The part of the target this nanobody covers is mostly β-strand, bordered by loops and touched at one edge by a helix. It is a mixed surface: aromatic side chains lie among small polar ones, with lysines around them and an acidic residue nearby. A binder here meets greasy patches and charged ones within a few residues of each other. The target is an iron chaperone from Aerococcaceae, and the sequence shown may be only one domain of it. The structures and the effects described here are all computed: each effect is a structure prediction model's judgement of the interface, and no experiment has confirmed any of them.

Target: MQAYIQELQNPIQAQQLQQIYDLIQTEFPKLEYAVKWNQPMFLDHGTYIIGFSVSKHYVNVAPEIATMEHFAAEIQARQYATTKNYLKLGATDTVDLDLIRRMIAFNIEEKKDYQKFWR

Starting nanobody: QVQLQESGGGLVQAGGSLRLSCTASGRTDDIGFMGWFRQAPGKDREFVAAIELSGGSTDNAGSVKGRFTISRDNAKNTVYLQMNSLKPEDTAVYYCAADAFAFIHQVDYVDYWGQGTQVTVSS

In silico complex, binder last:
């Protein structure tokens, strides 16, 4: 993950991802880091918990559709751009680390007995 | 937003070949993956192939492995599906798909769809 962040061209996007990575290292040290399809992601017992991608305008945060639906009101309150599958952090967006924390914790609990990679 | 336009479908004899094209327009620098799904009459839409646009890594469904090849031309914002050794069971509407994430393998996670192009393989 740190190497992925260091290769980013946009320093704002690097900082947004660094904040999230620092949260994960501190509060969720049991999560497994993986890169699949050139995308950084974090797993629990081989199951997908949360993943990230970087496009020109956004850092995308993908916690799966069910989690996007569960936190929809809070995501809307932050006025993040979204798709069905992920929220988008633009250059002027503040990263809501408490929301990200709760998404990760929600997915860990919801998928604790889960056997497949995707929900 | 991103718009996807397919071309290259048609009628072909079993054992023949077709090449599908999909051109992306709009905010194409916000997508990271493109690929193909297909839907036969009375069946669910299923994954066929995907390509990661920056690095060129590809993935194919087991049913088409060795017969179908996905490739890209990033200068034209276009992906291609070369379909060889076609079988009647390959008859379907083929949909171009695009997404910012590796989730393009799952229908529910696809961000952008094309209109679809018909491929009919006769025996």
């Amino acid at each position: 993950m740190q190497a992925y962040i260091q290769e980013l061209q946009n320093p704002i996007q690097a900082q947004q991802l660094q904040q999230i990575y620092d949260l994960i290292q501190t509060e969720f040290p049991k999560l497994e880091y993986a890169v699949k399809w050139n995308q950084p992601m974090f797993l629990d017992h081989g199951t997908y918990i949360i993943g990230f991608s970087v496009s020109k305008h956004y850092v995308n945060v993908a916690p799966e559709i069910a989690t996007m639906e569960h936190f929809a009101a809070e995501i809307q309150a932050r006025q993040y751009a979204t798709t069905k599958n992920y929220l988008k952090l633009g250059a002027t967006d503040t990263v809501d680390l408490d929301l990200i924390r709760r998404m990760i914790a929600f997915n860990i609990e919801e998928k604790k007995d889960y056997q497949k990679f995707w929900r | 937003q991103v718009q996807l336009q397919e071309s290259g479908g048609g009628l072909v004899q079993a054992g023949g070949s077709l090449r599908l094209s999909c051109t992306a327009s709009g905010r194409t620098d916000d997508i990271g993956f493109m690929g193909w799904f297909r839907q036969a009459p009375g069946k669910d839409r299923e994954f066929v192939a995907a390509i990661e646009l920056s690095g060129g890594s590809t993935d194919n469904a087991g049913s088409v492995k060795g017969r179908f090849t996905i490739s890209r031309d990033n200068a034209k914002n276009t992906v291609y599906l070369q379909m060889n050794s076609l079988k009647p069971e390959d008859t379907a509407v083929y949909y171009c798909a695009a997404d910012a994430f590796a989730f393009i393998h799952q229908v529910d996670y696809v961000d952008y769809w094309g209109q679809g192009t018909q491929v009919t393989v006769s025996s």

Residues are numbered sequentially along each chain, not by an antibody scheme. In the starting model, the binder's first loop (CDR1) places Asp29 against the target's Lys56 and Asp30 beside Ser55, His57 and Tyr58, while Phe33 rests on Trp37 and Gln39. The long third loop (CDR3) does most of the remaining work. Its Phe101 sits among Gly51, Phe52, Ser53, Ala62 and Tyr86, Phe103 reaches Tyr48 and Trp118, Tyr109 meets Ile65 and Asn85, and Asp111 lies by Thr83 and Tyr86.

The first round puts glutamate in place of Asp29, the CDR1 residue that forms a salt bridge with the target's Lys56. Should this change be adopted, the target is predicted to be held about equally tightly, so the working design stays as it is. Glu29 keeps both the contact and the salt bridge, presumably because it carries the same negative charge.

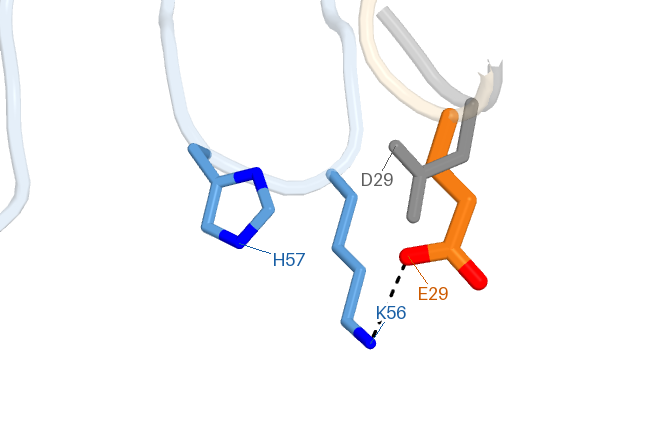
Glutamate in place of Asp29, near Lys56 and His57 of the target; the old side chain is gray, the new one orange and the target blue. Throughout, dashed lines are the polar contacts of just the one model drawn; the description keeps to bonds found in a majority of the models.

The second round moves to the end of CDR3, with glutamate in place of Asp111, which touches the target's Thr83 and hydrogen-bonds to Tyr86. If this change is made, the binder is predicted to bind the target better, and Glu111 enters the working design. In this model it still touches Thr83, though the hydrogen bond to Tyr86 is not seen. Phe101 gains Met41 and Tyr48, and Phe103 gains Glu64. The longer acid may simply suit this lysine-containing edge, but the contacts alone do not settle the matter.

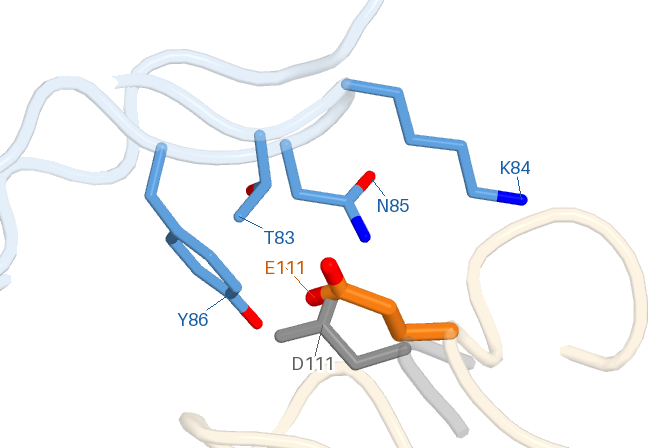
Glutamate in place of Asp111, near Thr83, Lys84, Asn85 and Tyr86 of the target.

Next come two changes together: leucine in place of Asp99 and serine in place of Phe101. Asp99 hydrogen-bonds to the target's Tyr86 and lies against it. Phe101 is surrounded by Gln39, Met41, Tyr48, Gly51, Phe52, Ala62 and Tyr86, and its backbone also bonds to Tyr86. Due to the paired change, the interaction is predicted to be undermined, and the working design is kept. Leu99 merely comes near Asn85, and Ser101 touches only Tyr86. The pair gives up a polar contact and a large hydrophobic one, a likely reason for the loss, but this round cannot divide the blame.

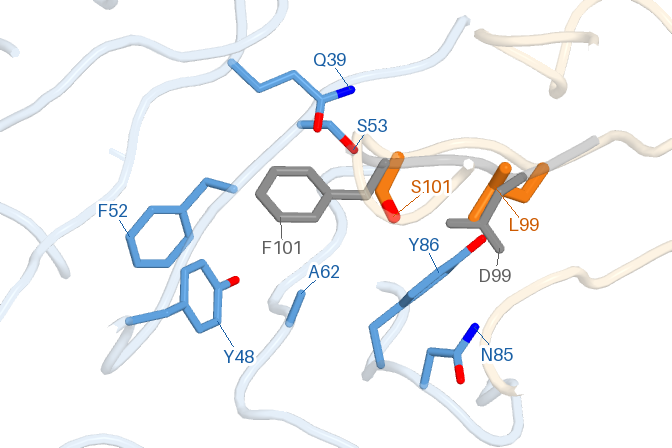
Leucine in place of Asp99 and serine in place of Phe101, with Gln39, Tyr48, Phe52, Ser53, Ala62, Asn85 and Tyr86 of the target.

The fourth round puts serine in place of Phe103, whose ring touches the target's Tyr48, Ala62, Glu64, Asn85, Tyr86 and Trp118. The interaction between the target and the Ser103 variant is predicted to be about as strong as before, and Phe103 stays. Serine hydrogen-bonds to Asn85 and still meets Trp118, while Arg27 gains His57. Tyr109, however, loses Glu64 and its backbone bond to Asn85. The broad contact made by the phenylalanine seems to be worth less than its size suggests.

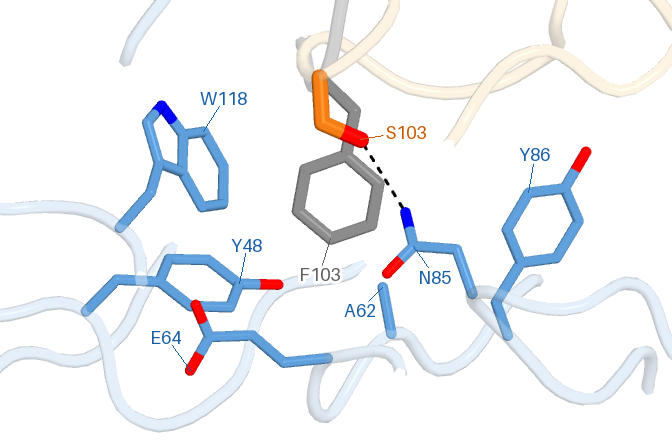
Serine in place of Phe103, near Tyr48, Ala62, Glu64, Asn85, Tyr86 and Trp118 of the target.

Position 103 returns in the fifth round, now paired: tryptophan in place of Phe101 and valine in place of Phe103, each phenylalanine having the contacts already described. Should both changes be adopted, the target is predicted to be held with much the same strength, and neither is carried forward. Trp101 keeps the neighbors of Phe101 and adds Ser53, though the backbone bond to Tyr86 is no longer seen. Val103 retains only Trp118. A larger aromatic ring beside a smaller aliphatic chain may roughly balance out, but the two effects are not separated.

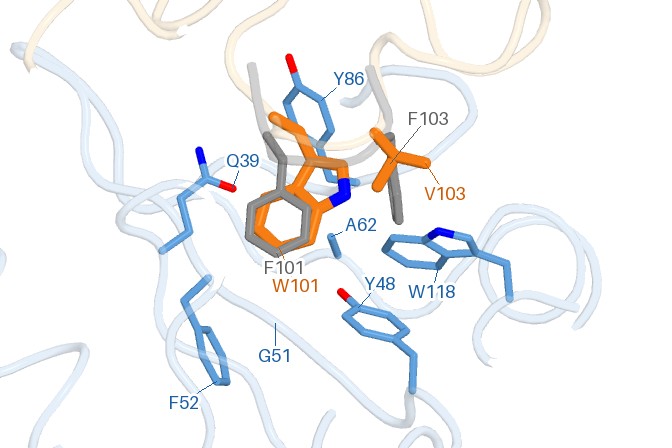
Tryptophan in place of Phe101 and valine in place of Phe103, with Gln39, Tyr48, Gly51, Phe52, Ala62, Tyr86 and Trp118 of the target.

The sixth round turns to the second loop (CDR2), with alanine in place of Ser54, which only grazes the target's Asn38. If this change is made, the binder is predicted to bind about equally well, and the working design does not change. Ala54 has no lasting contact with the target, while the neighboring Glu52 gains a hydrogen bond to Asn38. A side chain that contributes so little probably leaves little to lose.

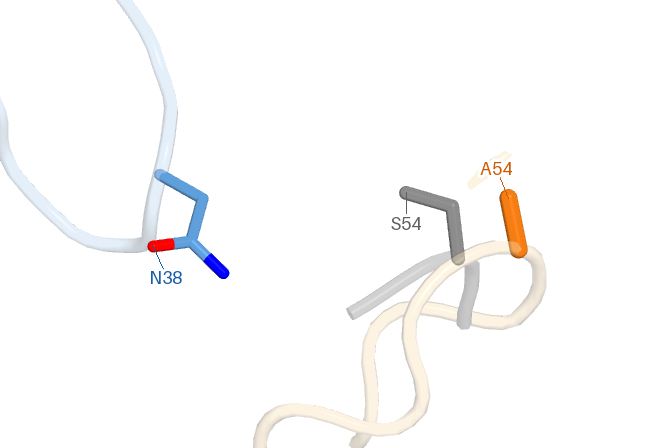
Alanine in place of Ser54, near Asn38 of the target.

Back in CDR3, the seventh round puts glutamate in place of Asp108, which hovers near the target's Ile65 and Lys84 without settling on either. Due to this change, the interaction is predicted to be essentially undisturbed, and Asp108 remains. Glu108 hovers in the same place. With the charge the same and no firm contact before or after, a small effect is unsurprising.

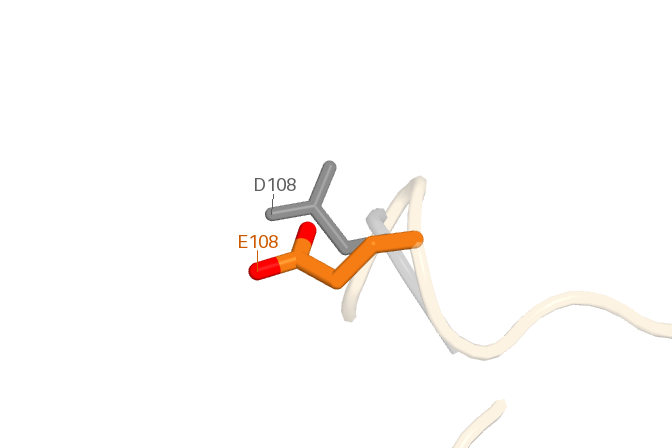
Glutamate in place of Asp108, with no target residue close enough to be drawn.

The eighth round tries isoleucine at the same position, in place of Asp108. The interaction between the target and the Ile108 variant is predicted to be nearly unaffected, and again Asp108 stays. Isoleucine now rests on Ile65, one hydrophobic side chain against another, and Asp30 hydrogen-bonds to the backbone of Lys56. Meanwhile Phe101 loses Gln39, Met41 and Tyr48, which may offset those gains.

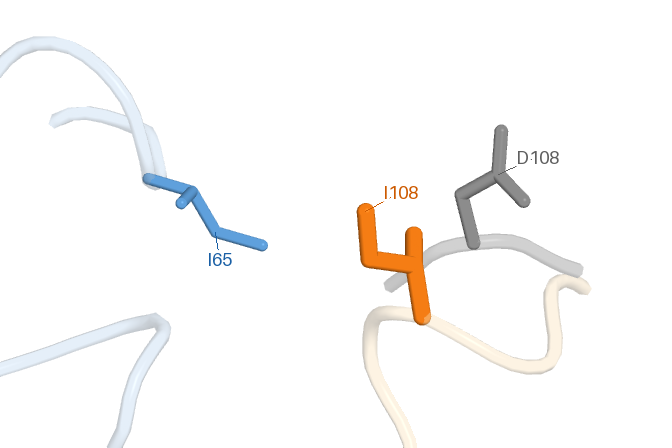
Isoleucine in place of Asp108, near Ile65 of the target.

The ninth round puts tyrosine in place of Phe101, the residue lodged between the target's strand residues and Tyr86. Should this change be adopted, the target is predicted to be held about as tightly as before, so phenylalanine is kept. Tyr101 holds on to most of the old contacts and the backbone bond to Tyr86, loses Met41, and gains a side-chain hydrogen bond to the backbone of Pro40. The added hydroxyl finds a partner, yet that seems to bring little net advantage.

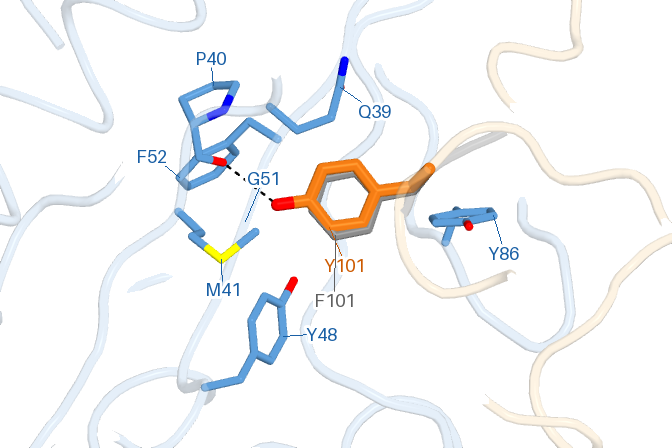
Tyrosine in place of Phe101, with Gln39, Pro40, Met41, Tyr48, Gly51, Phe52 and Tyr86 of the target.

In the tenth round, isoleucine takes the place of His105, whose ring lies against the target's Trp37. If this change is made, the binder is predicted to bind about as well as it did, and His105 stays. Ile105 finds no steady partner, and Phe101 again loses Gln39, Met41 and Tyr48, while Arg27 and Asp30 gain contacts in CDR1. The histidine's contact with Trp37 appears to be dispensable.

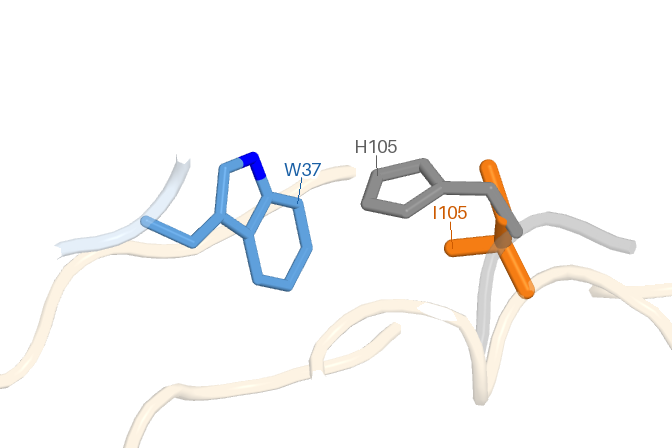
Isoleucine in place of His105, near Trp37 of the target.

The eleventh round returns to position 101, with methionine in place of Phe101 and the same crowded surroundings at stake. Due to this change, the interaction is predicted to be reinforced, and Met101 joins the working design. It touches Gln39, Phe52, Ser53, Asn60, Ala62 and Tyr86 but gives up Met41, Tyr48, Gly51 and the backbone bond to Tyr86. The number of contacts does not explain the gain. Methionine's flexible hydrophobic chain may fit this site more easily than a rigid ring.

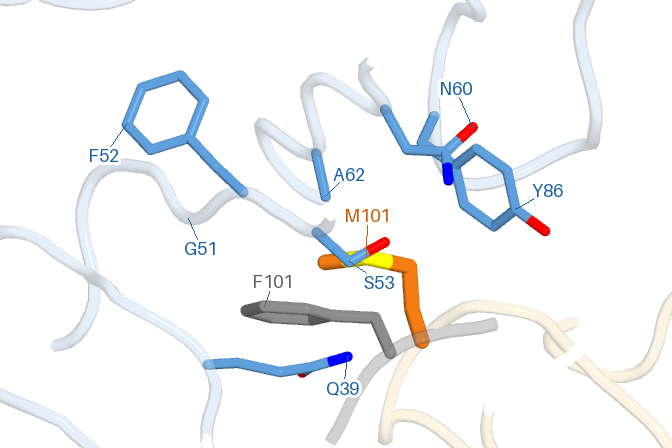
Methionine in place of Phe101, with Gln39, Gly51, Phe52, Ser53, Asn60, Ala62 and Tyr86 of the target.

The twelfth round puts isoleucine in place of Asp99, which hydrogen-bonds to the target's Tyr86 and lies against it. The interaction between the target and the Ile99 variant is predicted to suffer, and Asp99 is retained. Isoleucine only skims Asn85 and Tyr86, and Asp30 loses its contacts with His57 and Tyr58. An aliphatic side chain cannot replace the hydrogen bond, which is a likely part of the cost.

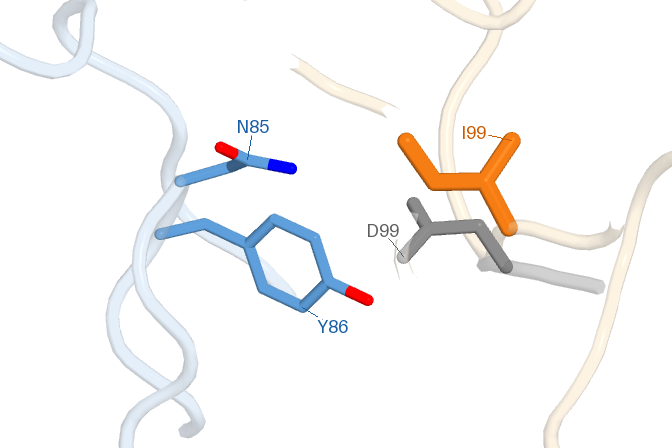
Isoleucine in place of Asp99, near Asn85 and Tyr86 of the target.

The thirteenth round pairs tyrosine in place of Asp99 with leucine in place of Glu111. Asp99 bonds to Tyr86 as before. Glu111 now touches the target's Thr83, hydrogen-bonds to Tyr86 and forms a salt bridge with Lys88. Should both changes be adopted, the target is predicted to be held far more weakly, and the working design is left alone. The model cannot place either new side chain with confidence. The loss of two acids, one of them paired with a lysine, probably matters, though their shares remain unknown.

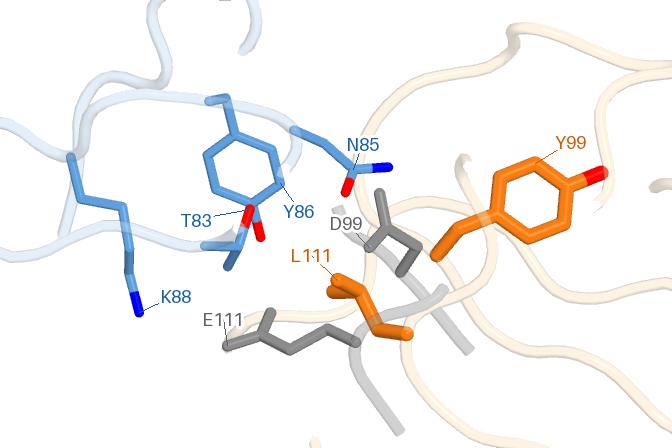
Tyrosine in place of Asp99 and leucine in place of Glu111, near Thr83, Asn85, Tyr86 and Lys88 of the target.

The fourteenth round combines glutamate in place of Asp29 with arginine in place of Phe103. Asp29 contacts Lys56 through its backbone and a salt bridge, while Phe103 in the current model has no steady partner. If both changes are made, the binder is predicted to bind better, and both are carried forward. Glu29 keeps the backbone bond but not the salt bridge. Arg103 forms a salt bridge with the target's Glu64, touches Trp118 and hydrogen-bonds to the backbone of Arg119. Opposite charges meeting at Glu64 offer a plausible reason, but the pair was not tested apart in this design.

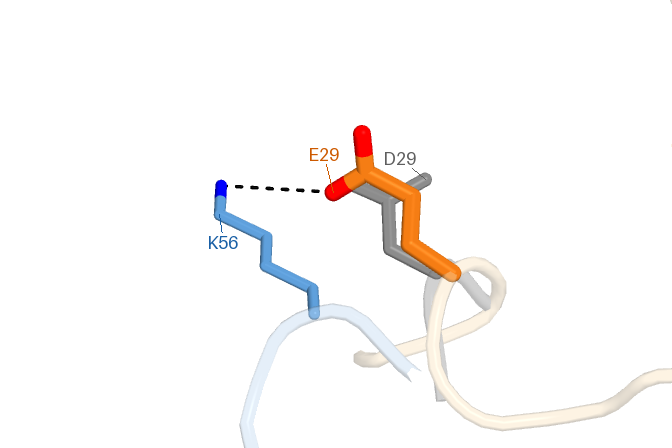
Glutamate in place of Asp29, near Lys56 of the target, from the round that also puts arginine in place of Phe103.

The fifteenth round pairs histidine in place of Glu52 with glycine in place of Ala102. Glu52 touches the target's Trp37 and hydrogen-bonds to Asn38; Ala102 also touches Trp37, and its backbone bonds to Gln39. Due to the two changes, the interaction is predicted to be reinforced, and both enter the working design. His52 stays against Trp37 but loses Asn38, and Gly102 makes only slight contact. Elsewhere Met101 gains Ala62 and Asp108 gains Lys84. An aromatic ring may suit Trp37, yet the contacts do not fully explain the gain.

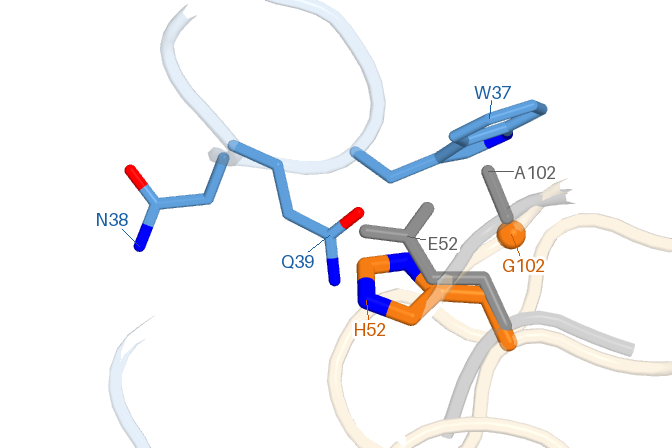
Histidine in place of Glu52 and glycine in place of Ala102, near Trp37, Asn38 and Gln39 of the target.

The working design at this point is the overall best, and it is predicted to bind far better than the starting nanobody. It carries Glu29, His52, Met101, Gly102, Arg103 and Glu111.

Final nanobody: QVQLQESGGGLVQAGGSLRLSCTASGRTEDIGFMGWFRQAPGKDREFVAAIHLSGGSTDNAGSVKGRFTISRDNAKNTVYLQMNSLKPEDTAVYYCAADAMGRIHQVDYVEYWGQGTQVTVSS

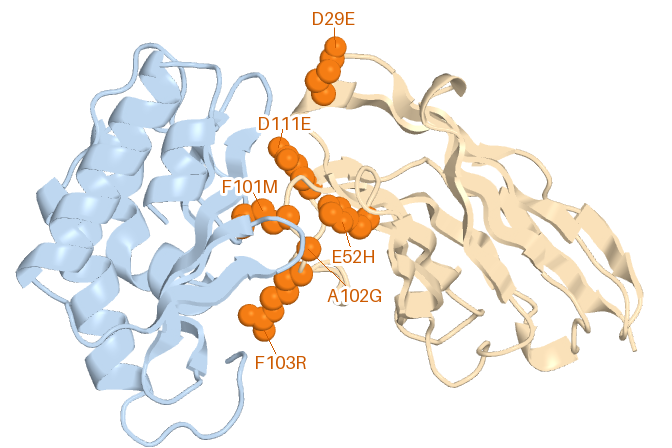
The whole final complex, with the target pale blue, the binder pale orange and the side chains that differ from the start shown as orange spheres.

What the predictions favor is a CDR3 that is hydrophobic at its center and charged around it. Position 101 wants a sizeable hydrophobic side chain against Phe52, Ala62 and Tyr86: methionine does best, tyrosine merely matches phenylalanine, and serine appears only in a losing pair. Position 99 wants its aspartate for Tyr86, since isoleucine alone weakens the predicted binding and both other replacements sit in losing pairs. Position 111 wants an acid, glutamate over aspartate, near Tyr86 and Lys88; leucine there is best avoided, though it was tried only alongside a change at 99.

At position 103, serine alone changes little, while arginine facing Glu64 belongs to a winning pair. Its partner, Glu29, was neutral alone in an earlier design, which points toward the arginine without proving it. Either acid serves at 29, beside Lys56. His52 and Gly102 are favored only as a pair. Positions 54, 105 and 108 tolerate the changes tried, so they offer room for other needs. Asp30, Phe33 and Tyr109 also touch the target in the final model, but they were never varied, so their importance remains an assumption.